The target is the copper amine oxidase N-terminal domain-containing protein from the Terrabacteria group, and the binder is a nanobody, each numbered sequentially along the chain shown.

Target sequence: YALPFKVTAENPQPTPKSVDKVSIVINNVHLKDTGYLKDGVSHLPIRAVTEAIGGKVEWHPDTKQVTVNGHDLKETIENGVSYAPARELATVLGLQVDWDGTTKTVKLSKGCECK

Starting nanobody sequence: EVQLVESGGGLVQAGDSLRLSCTASGRTLSDAYVAWFRQAPGKEREFVSVIYVRYGITDYADSVRGRFSISADSAKNTVYLQMNSLKPEDTAVYYCAVDTLLRDGPDYDEDVYDHWGQGTQVTVSS

Backbone model:
């Protein structure tokens, strides 16, 4: 008596608790990576954003901290990815952050030196 | 609830220096953005300078860059604006403002800041 071949569905991966995805634009270029919105604050993937502009990301196993251009960021880890508030990450990268609520997009750019 | 009190304003002559202080109560400034804005009579309020106190990272409007310097003293929960080489066009009410929520938005946008001081008058005569 032979059993039929069983097709096993791929194991469901844990989904992030936040379902509010945030699109990321750096200097008018859309990133494939996304952030998330929590309590009205966008959180961006540290490595993806930093490397997109040529910045340096270092992991320090002894302190379990991420540094971006020499600044220690307090990270939130979601699904194995480190995130930081968009404004704080932009500041250490020398960028300005802008928010488009209609498209749920965080825009990072060199910014105007004045308004 | 955070409260901000500006001080150090006054009447000075062109070329003089003046230091403004912004002291916070109700919350430490250690993880906040603190900015100075100013408003001349009949004009819109404009950005002057900002400090992210956690890292000491600063920025300035072009009109004041090289003349003004922003700094923080965390022990006194106070942010300073050192204003050198003052000009008549620097005449305004100066406000300090704080973002405690890390809002998404540029440093020069008033809507980013959730708490404001009452302002201090700076008058520069020629």
């Amino acid at each position: 008596y032979a059993l039929p071949f069983k097709v096993t569905a791929e194991n469901p991966q844990p989904t992030p608790k936040s379902v509010d995805k945030v699109s990321i634009v750096i200097n008018n270029v859309h990133l494939k990576d996304t952030g998330y919105l929590k309590d009205g604050v966008s959180h961006l993937p540290i490595r993806a954003v930093t490397e997109a502009i040529g910045g340096k990301v270092e992991w320090h196993p002894d302190t379990k901290q991420v540094t971006v251009n020499g600044h220690d960021l307090k990270e939130t880890i979601e699904n194995g990815v480190s995130y930081a508030p968009a404004r704080e990450l932009a500041t250490v990268l020398g960028l300005q952050v802008d928010w488009d609520g209609t498209t749920k997009t965080v825009k990072l750019s060199k910014g105007c030196e004045c308004k | 609830e955070v409260q901000l009190v500006e001080s150090g304003g006054g009447l000075v002559q062109a070329g003089d220096s003046l230091r403004l202080s912004c002291t916070a109560s109700g919350r430490t400034l250690s993880d906040a953005y603190v900015a100075w804005f100013r408003q001349a009579p009949g004009k819109e309020r404009e950005f002057v300078s900002v400090i992210y106190v956690r890292y000491g990272i600063t920025d300035y409007a072009d009109s004041v860059r090289g003349r003004f310097s922003i700094s923080a003293d965390s022990a006194k929960n106070t942010v300073y604006l050192q204003m050198n080489s003052l000009k008549p066009e620097d005449t305004a009410v100066y406000y300090c403002a704080v973002d405690t929520l890390l809002r998404d938005g540029p440093d020069y946008d008033e809507d980013v800041y959730d708490h404001w001081g009452q302002g201090t008058q700076v008058t520069v005569s020629s």

All structures and binding effects described here are computed predictions, not laboratory measurements.

The first variant combines three mutations in the starting nanobody, D59R/L101A/L102Y, one in CDR2 and two in CDR3. Together they bring a predicted gain in affinity, and the triple variant becomes the best design so far. At position 59, the starting aspartate only grazes the target's Gln96. The arginine that replaces it hydrogen-bonds to the backbone of the target's Leu95 and packs against Gln96. Tyr102 rests on the target's Pro85 as Leu102 did, while residue 101 stays at the margin near the target's Val41 whether it is leucine or alanine. The binder's Tyr55 gives up its contact with the target's Leu73. The new reach of Arg59 is the clearest change and may contribute, but the three mutations arrive together, so none can be credited alone.

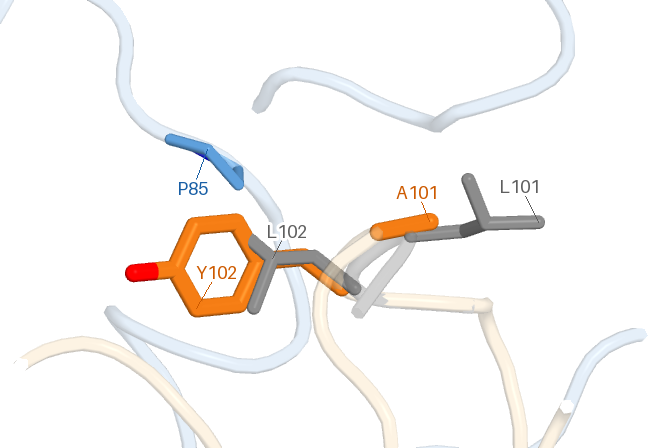
Close-up of L102Y and L101A, with the old side chains in gray, the new ones in orange and the target's Pro85 in blue. Each close-up shows one of several predicted models, with close polar atoms joined by dashes; some don't hold up in repeat predictions, and the text doesn't count them.

Y113F, in CDR3, removes only a hydroxyl group. The result is a predicted loss, so Tyr113 stays. In the best design so far, Tyr113 hydrogen-bonds to the target's Arg87; Phe113 keeps the ring but sits near that arginine with little contact. The backbone of the binder's Arg103 picks up a hydrogen bond to Arg87, which evidently does not make up the difference. The likely reason is that phenylalanine has no polar group to offer a charged partner.

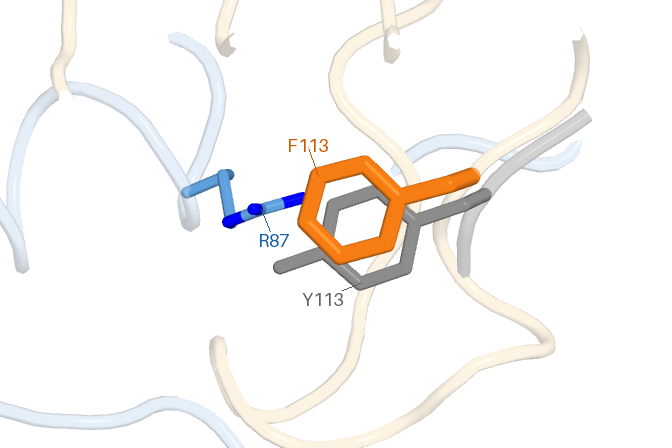
Close-up of Y113F beside the target's Arg87.

The next mutation, R103E, reverses a charge in CDR3. Predicted affinity is essentially unchanged, and the best design so far keeps Arg103. Neither side chain does more than skim the target's Arg87. Elsewhere, the binder's Tyr55 regains its contact with the target's Leu73 and forms a hydrogen bond to the target's Glu88, without a visible benefit overall. A plausible reading is that residue 103 lies too far out for its charge to matter much.

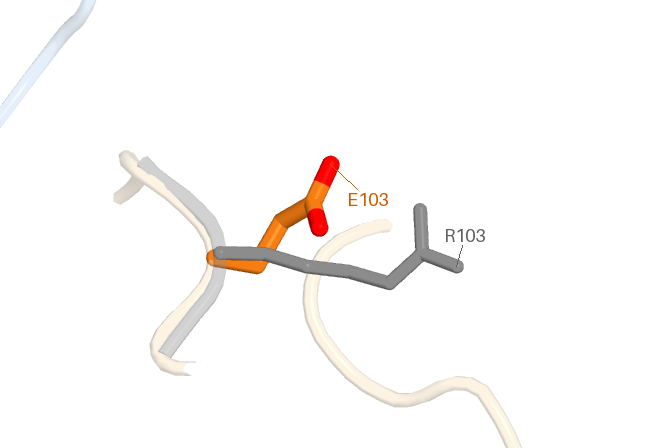
Close-up of R103E, where no target residue is close enough to be drawn.

D104N swaps a CDR3 aspartate for its uncharged near-twin. Predicted affinity decreases, and Asp104 is retained. The local contacts do not reveal why: Asn104 still hydrogen-bonds to the target's Ser42, both to its backbone and to its side chain, and still packs on Ser42 and Trp99. The differences lie elsewhere. The binder's Asp107 loses its hydrogen bonds to the target's Gln96, and Arg59 no longer packs there, while the binder's Val112 gains a contact with the target's Arg87. The weakened grip on Gln96 may account for the loss, although how a change at position 104 leads to it remains unclear.

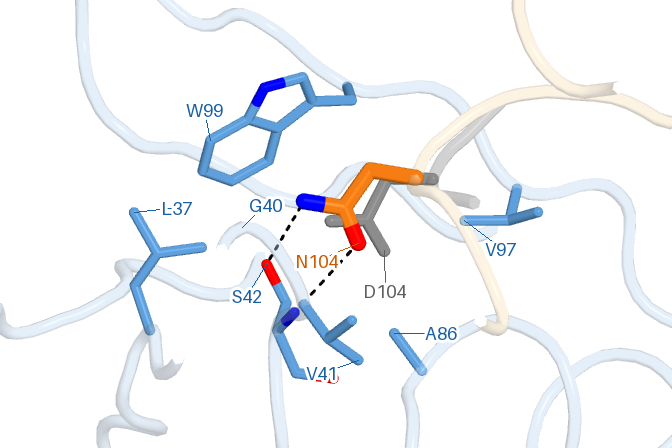
Close-up of D104N among target residues including Val41, Ser42, Val97 and Trp99.

V50D puts a negative charge in CDR2 in place of a small nonpolar side chain. It carries a large predicted loss, and Val50 remains. Val50 has only slight contact with the target's Arg87, so an acid here might look like a chance to make a salt bridge. Instead, the model can no longer place the complex with confidence, and no new contacts can be read from it. The old contacts do not explain so large an effect; perhaps a charged group is simply poorly suited to a position that holds valine.

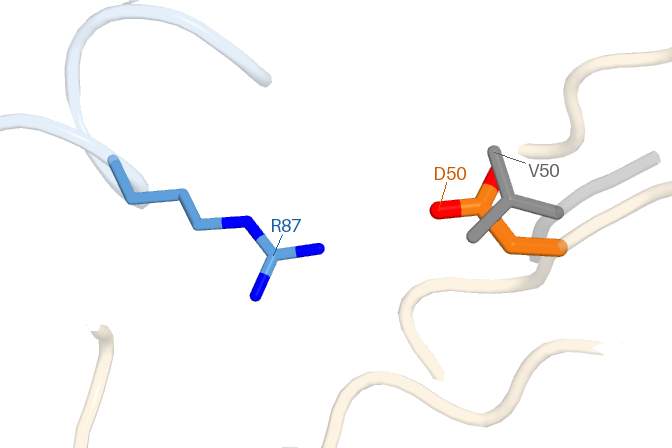
Close-up of V50D near the target's Arg87.

With G105D, a CDR3 glycine acquires an acidic side chain. Predicted affinity falls sharply, so Gly105 stays in the best design so far. The glycine lies close to the target's Arg87 and Val97 but makes only marginal contact with them. Once aspartate takes its place, the predicted complex loses its well-defined arrangement. Since glycine has no side chain, the added bulk may be hard to fit here, and the nearby arginine does not rescue it.

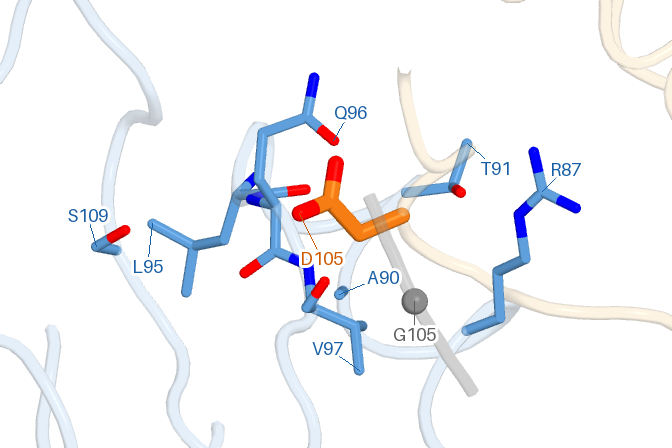
Close-up of G105D, with the variant laid onto the earlier design's pose, near target residues including Arg87, Gln96 and Val97.

V112T exchanges one small CDR3 side chain for another of similar size but greater polarity. It gives a predicted gain, and Thr112 is carried forward in the new best design so far. The residue itself offers little explanation, since both valine and threonine make only glancing contact with the target's Arg87. The additions appear around it: the binder's Tyr55 packs on the target's Glu88, Tyr102 on Lys74 and Tyr108 on Gln96. Threonine's polarity may suit the surroundings of a charged arginine better, but the direct contacts do not settle the matter.

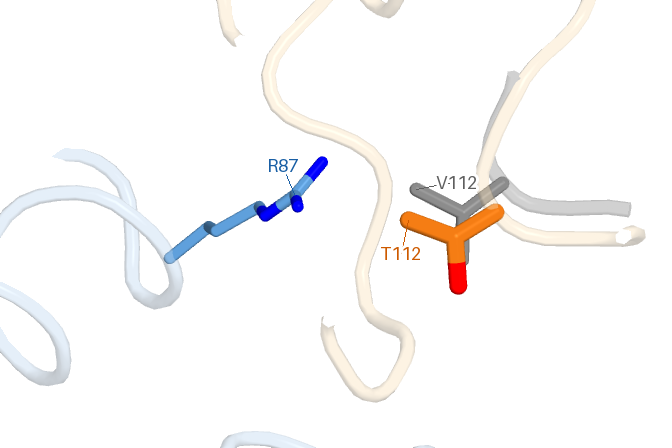
Close-up of V112T near the target's Arg87.

Y102F tests the hydroxyl of the CDR3 tyrosine introduced in the first variant. The predicted effect is neutral, and the best design so far keeps Tyr102. Tyrosine packs on the target's Lys74, Pro85 and Glu88; phenylalanine holds on to Pro85 and Glu88 but gives up Lys74. The binder's Tyr55 again touches the target's Leu73. Because the aromatic ring is common to both, it probably does most of the work at this position, with the hydroxyl adding little.

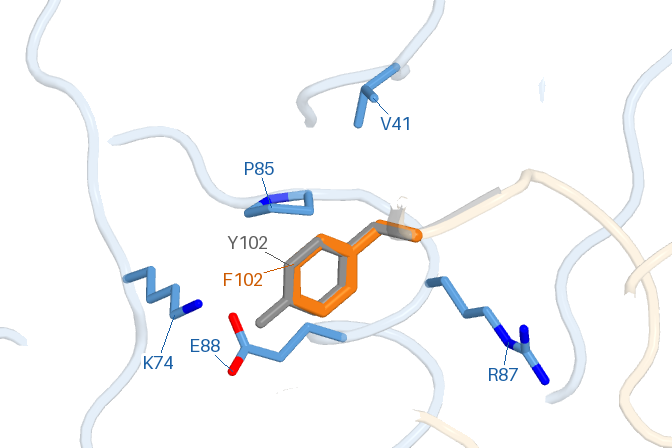
Close-up of Y102F beside target residues including Lys74, Pro85 and Glu88.

D107T replaces a CDR3 acid with a small, neutral, polar residue. The predicted loss is large, and Asp107 is kept. Aspartate forms a salt bridge with the target's Arg87 and also engages Gln96, through hydrogen bonds from both its backbone and its side chain. Threonine preserves both kinds of hydrogen bond to Gln96 but cannot form the salt bridge. The binder's Tyr113 also loses its hydrogen bond to Arg87, and Arg54 its hydrogen bond to the backbone of the target's Asp72. Tyr55 and Tyr102 gain polar contacts with the target's Glu88 and Lys74, yet these do not compensate. The missing negative charge opposite Arg87 is the most natural explanation.

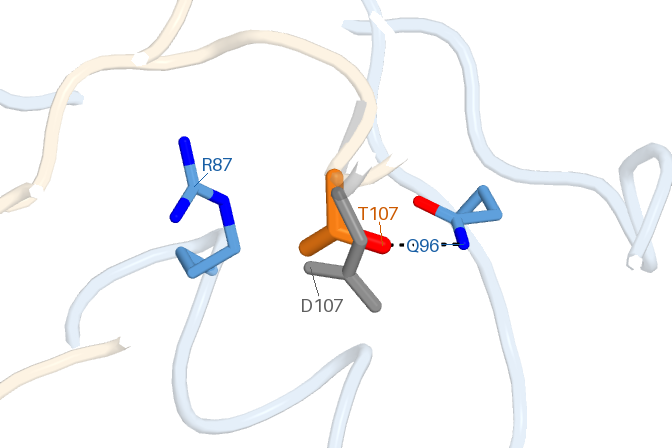
Close-up of D107T beside the target's Arg87 and Gln96.

R59M/D107M/T112D changes one CDR2 and two CDR3 residues at once. Predicted affinity drops steeply, and all three mutations are set aside. In the best design so far, Arg59 lies along the target's Gly94, Leu95 and Gln96 with light contact, Asp107 binds Arg87 and Gln96, and Thr112 skirts Arg87. The variant yields no reliable placement against the target. Methionine at 107 has no charge to pair with Arg87, which fits the loss seen with threonine there, but the shares of the other two mutations cannot be separated.

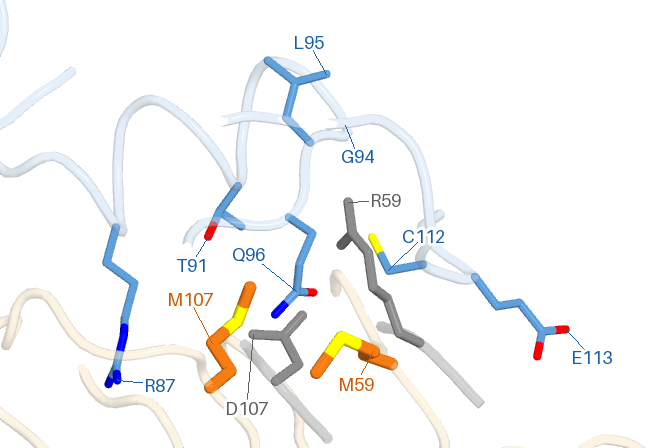
Close-up of D107M and R59M near target residues including Arg87, Leu95 and Gln96.

A second combination at the same positions, R59D/D107Y/T112E, also suffers a large predicted loss, and the best design so far is unchanged. Again the model finds no trustworthy arrangement for the complex. The new acid at 112 lies in the neighborhood of the target's Arg87, but it does not stand in for the one removed from 107. Tyrosine, though polar and aromatic, likewise lacks the negative charge of Asp107. That is a reasonable suspicion rather than a proof, because all three positions change together.

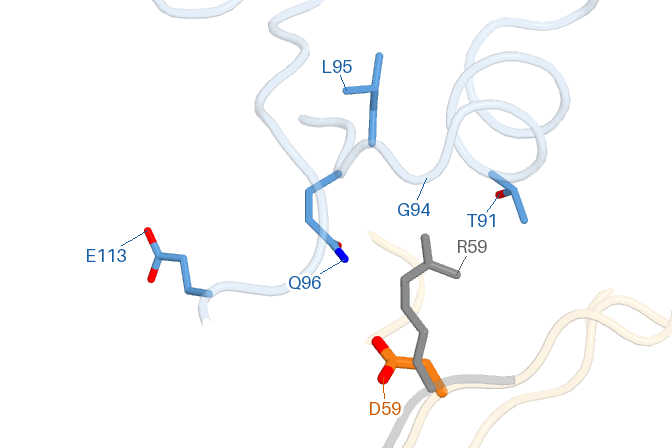
Close-up of R59D near target residues including Gly94, Leu95 and Gln96.

Y52H/G105N/Y108W joins one CDR2 mutation to two in CDR3. It shows a predicted loss, so Tyr52, Gly105 and Tyr108 remain. His52 keeps the hydrogen bond to the target's Glu88 but loses the tyrosine's packing on Glu88 and Thr91. Trp108 still packs on the target's Gln96 but leaves Cys112, and Asn105 has no more than slight contact with Arg87 and Val97. The binder's Arg54 also loses its salt bridge with Glu88 and its hydrogen bond to the backbone of Asp72. A new hydrogen bond from Tyr102 to Glu88, and one between the backbones of the binder's Asp104 and the target's Trp99, do not restore the balance. The weaker hold around Glu88 may matter, but no single mutation can be blamed.

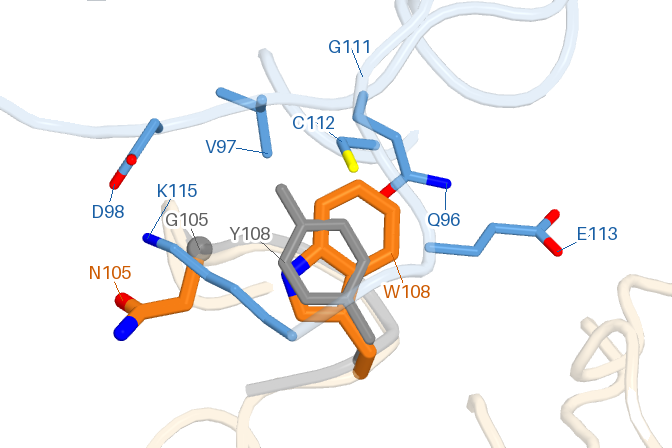
Close-up of Y108W and G105N near target residues including Gln96, Val97 and Cys112.

Y108N examines that CDR3 tyrosine alone. Predicted affinity decreases, and Tyr108 stays. Tyrosine packs on the target's Gln96 and Cys112, whereas the shorter asparagine only brushes Cys114 and Lys115. Two CDR2 contacts also disappear, between the binder's Arg54 and the target's Lys74 and between Tyr55 and Glu88. The simplest inference is that asparagine is too small, and lacks the aromatic surface, to cover this patch.

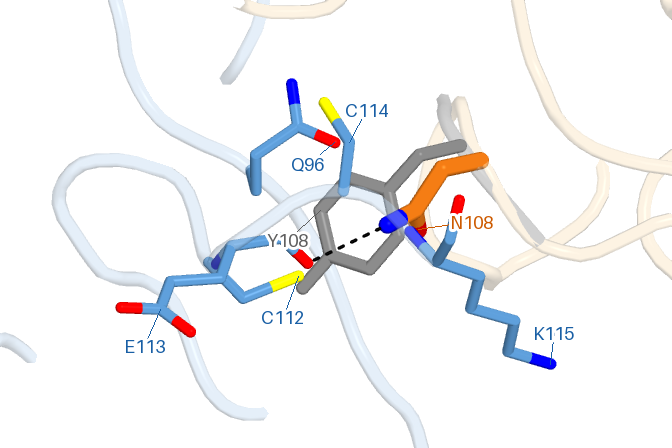
Close-up of Y108N near target residues including Gln96, Cys112 and Lys115.

Y55K trades a CDR2 aromatic for a flexible, positively charged side chain. It earns a predicted gain, and Lys55 enters the new best design so far. Tyr55 packs on the target's His71, Glu88 and Val92 and hydrogen-bonds to the backbone of Asp72. Lys55 retains His71 and that hydrogen bond, gives up Glu88 and Val92, and adds a salt bridge with Asp72. The binder's Arg54 now forms a salt bridge with Asp72 too. Meanwhile, the binder's Asp104 exchanges its packing on Ser42, and its hydrogen bond to that residue's backbone, for packing on Val97. Opposite charges meeting at Asp72 probably outweigh the lost aromatic contacts.

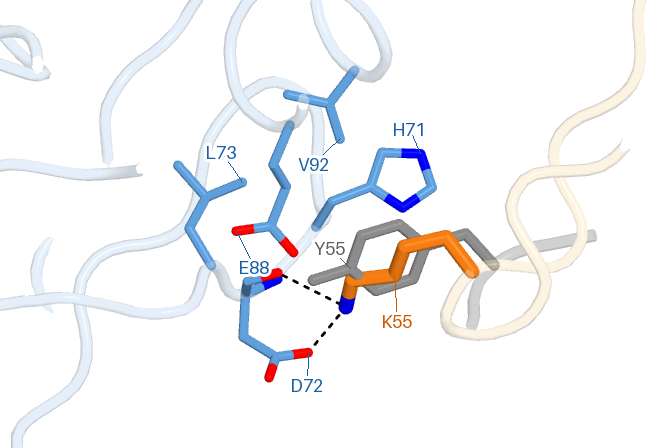
Close-up of Y55K near target residues including His71, Asp72 and Glu88.

G105I returns to the CDR3 glycine, this time with a bulky nonpolar side chain. The predicted loss is large, and Gly105 is kept. The glycine lies against the target's Arg87, Val97 and Asp98 with only faint contact; with isoleucine, a confident complex is no longer predicted. As isoleucine has no charge, the size of the added side chain is a likelier problem here than its polarity.

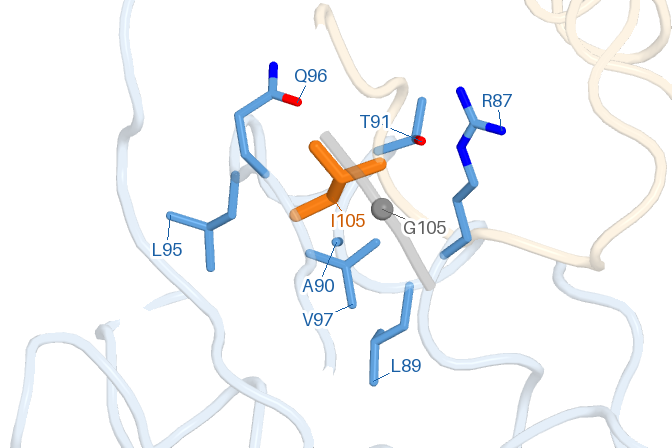
Close-up of G105I, with the variant laid onto the earlier design's pose, near target residues including Arg87, Gln96 and Val97.

Y52R/G105L/D107H alters one CDR2 and two CDR3 positions. Predicted affinity again decreases greatly, and none of the three mutations is adopted. The residues replaced are Tyr52, which hydrogen-bonds to the target's Glu88 and packs on Glu88 and Thr91; the unadorned Gly105; and Asp107, with its links to Arg87 and Gln96. No dependable pose emerges for the variant. Added bulk at 105 and the loss of the acid at 107 are both plausible causes, and the combination cannot tell them apart or clear Arg52.

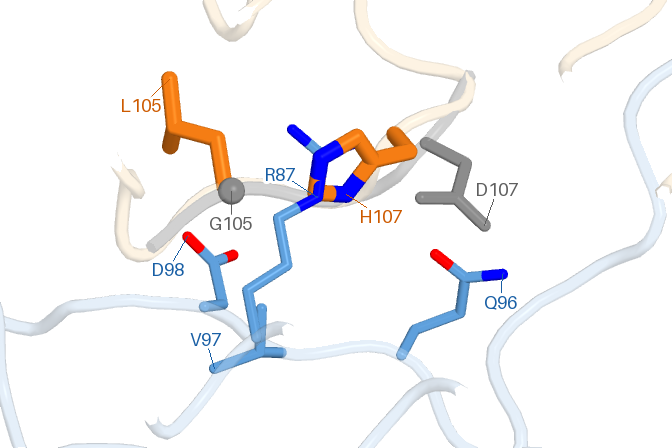
Close-up of G105L and D107H, with the variant laid onto the earlier design's pose, near the target's Arg87, Gln96, Val97 and Asp98.

Y33L replaces a CDR1 tyrosine with a nonpolar, non-aromatic residue. It produces a large predicted loss, so Tyr33 remains. Tyr33 hydrogen-bonds to the backbone of the target's Arg87 and to Thr91, and packs on both. With leucine, the predicted binding arrangement is no longer well defined. Leucine can offer nonpolar contact but no side-chain hydrogen bond, which may be why it is a poor substitute.

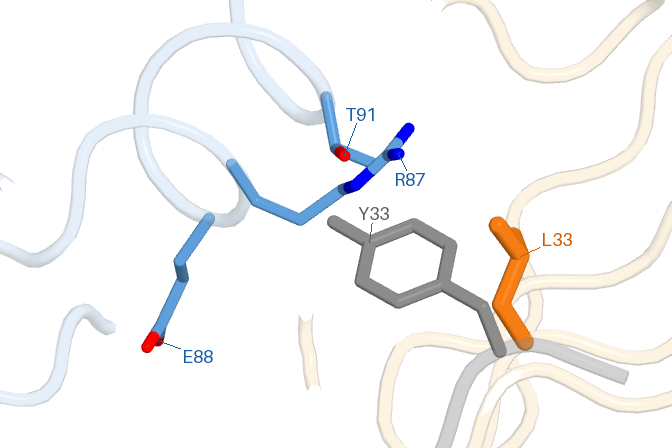
Close-up of Y33L near the target's Arg87, Glu88 and Thr91.

The overall best design is therefore the Y55K variant, which also carries D59R, L101A, L102Y and V112T. Its predicted affinity is far better than that of the starting nanobody.

Final nanobody sequence: EVQLVESGGGLVQAGDSLRLSCTASGRTLSDAYVAWFRQAPGKEREFVSVIYVRKGITRYADSVRGRFSISADSAKNTVYLQMNSLKPEDTAVYYCAVDTAYRDGPDYDEDTYDHWGQGTQVTVSS

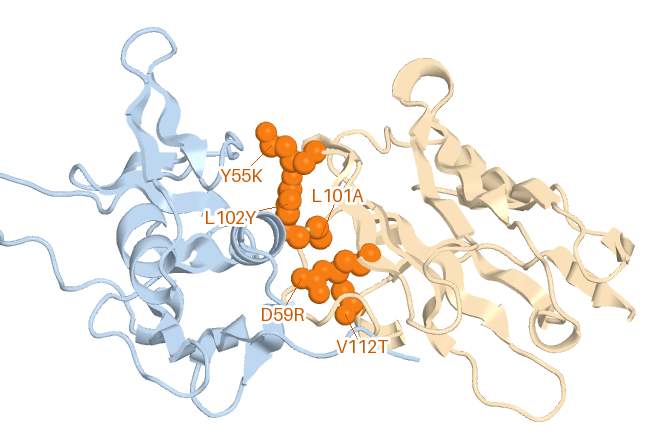
The whole final complex, with the target in pale blue, the binder in pale orange and the side chains that differ from the start shown as orange spheres.

The predictions favor a binder that surrounds the target's Arg87 with acidic and hydrogen-bonding groups. Position 107 calls for an acid: threonine alone costs a great deal there even with the Gln96 hydrogen bonds intact, and the combinations that replace Asp107 also fail. Asp99 forms a second salt bridge with Arg87 but is never varied. Tyrosine is favored at 33 and 113, where leucine and phenylalanine, respectively, are worse.

The target's acidic Asp72 and Glu88 favor positive charge from CDR2. Lys55 improves on tyrosine, and Arg54 reaches both acids in the final model, though it is not itself tested. Tyr52 also contacts Glu88, but its replacements come only in combinations, so its own importance is uncertain. An aromatic residue suits 102, beside Pro85, with or without a hydroxyl. Tyrosine suits 108, beside Gln96 and Cys112; asparagine is worse, and tryptophan is untested by itself.

Asp104 is preferable to asparagine and Thr112 to valine, though direct contacts explain neither preference well. Arg59 arrives in a successful combination, so its separate value is unproven. Position 103 appears tolerant of either charge. What to avoid is clearest at two places: an acid at 50, and aspartate or isoleucine at 105, where glycine is the safest choice. Asparagine and leucine at 105 also appear in losing variants, but only alongside other mutations.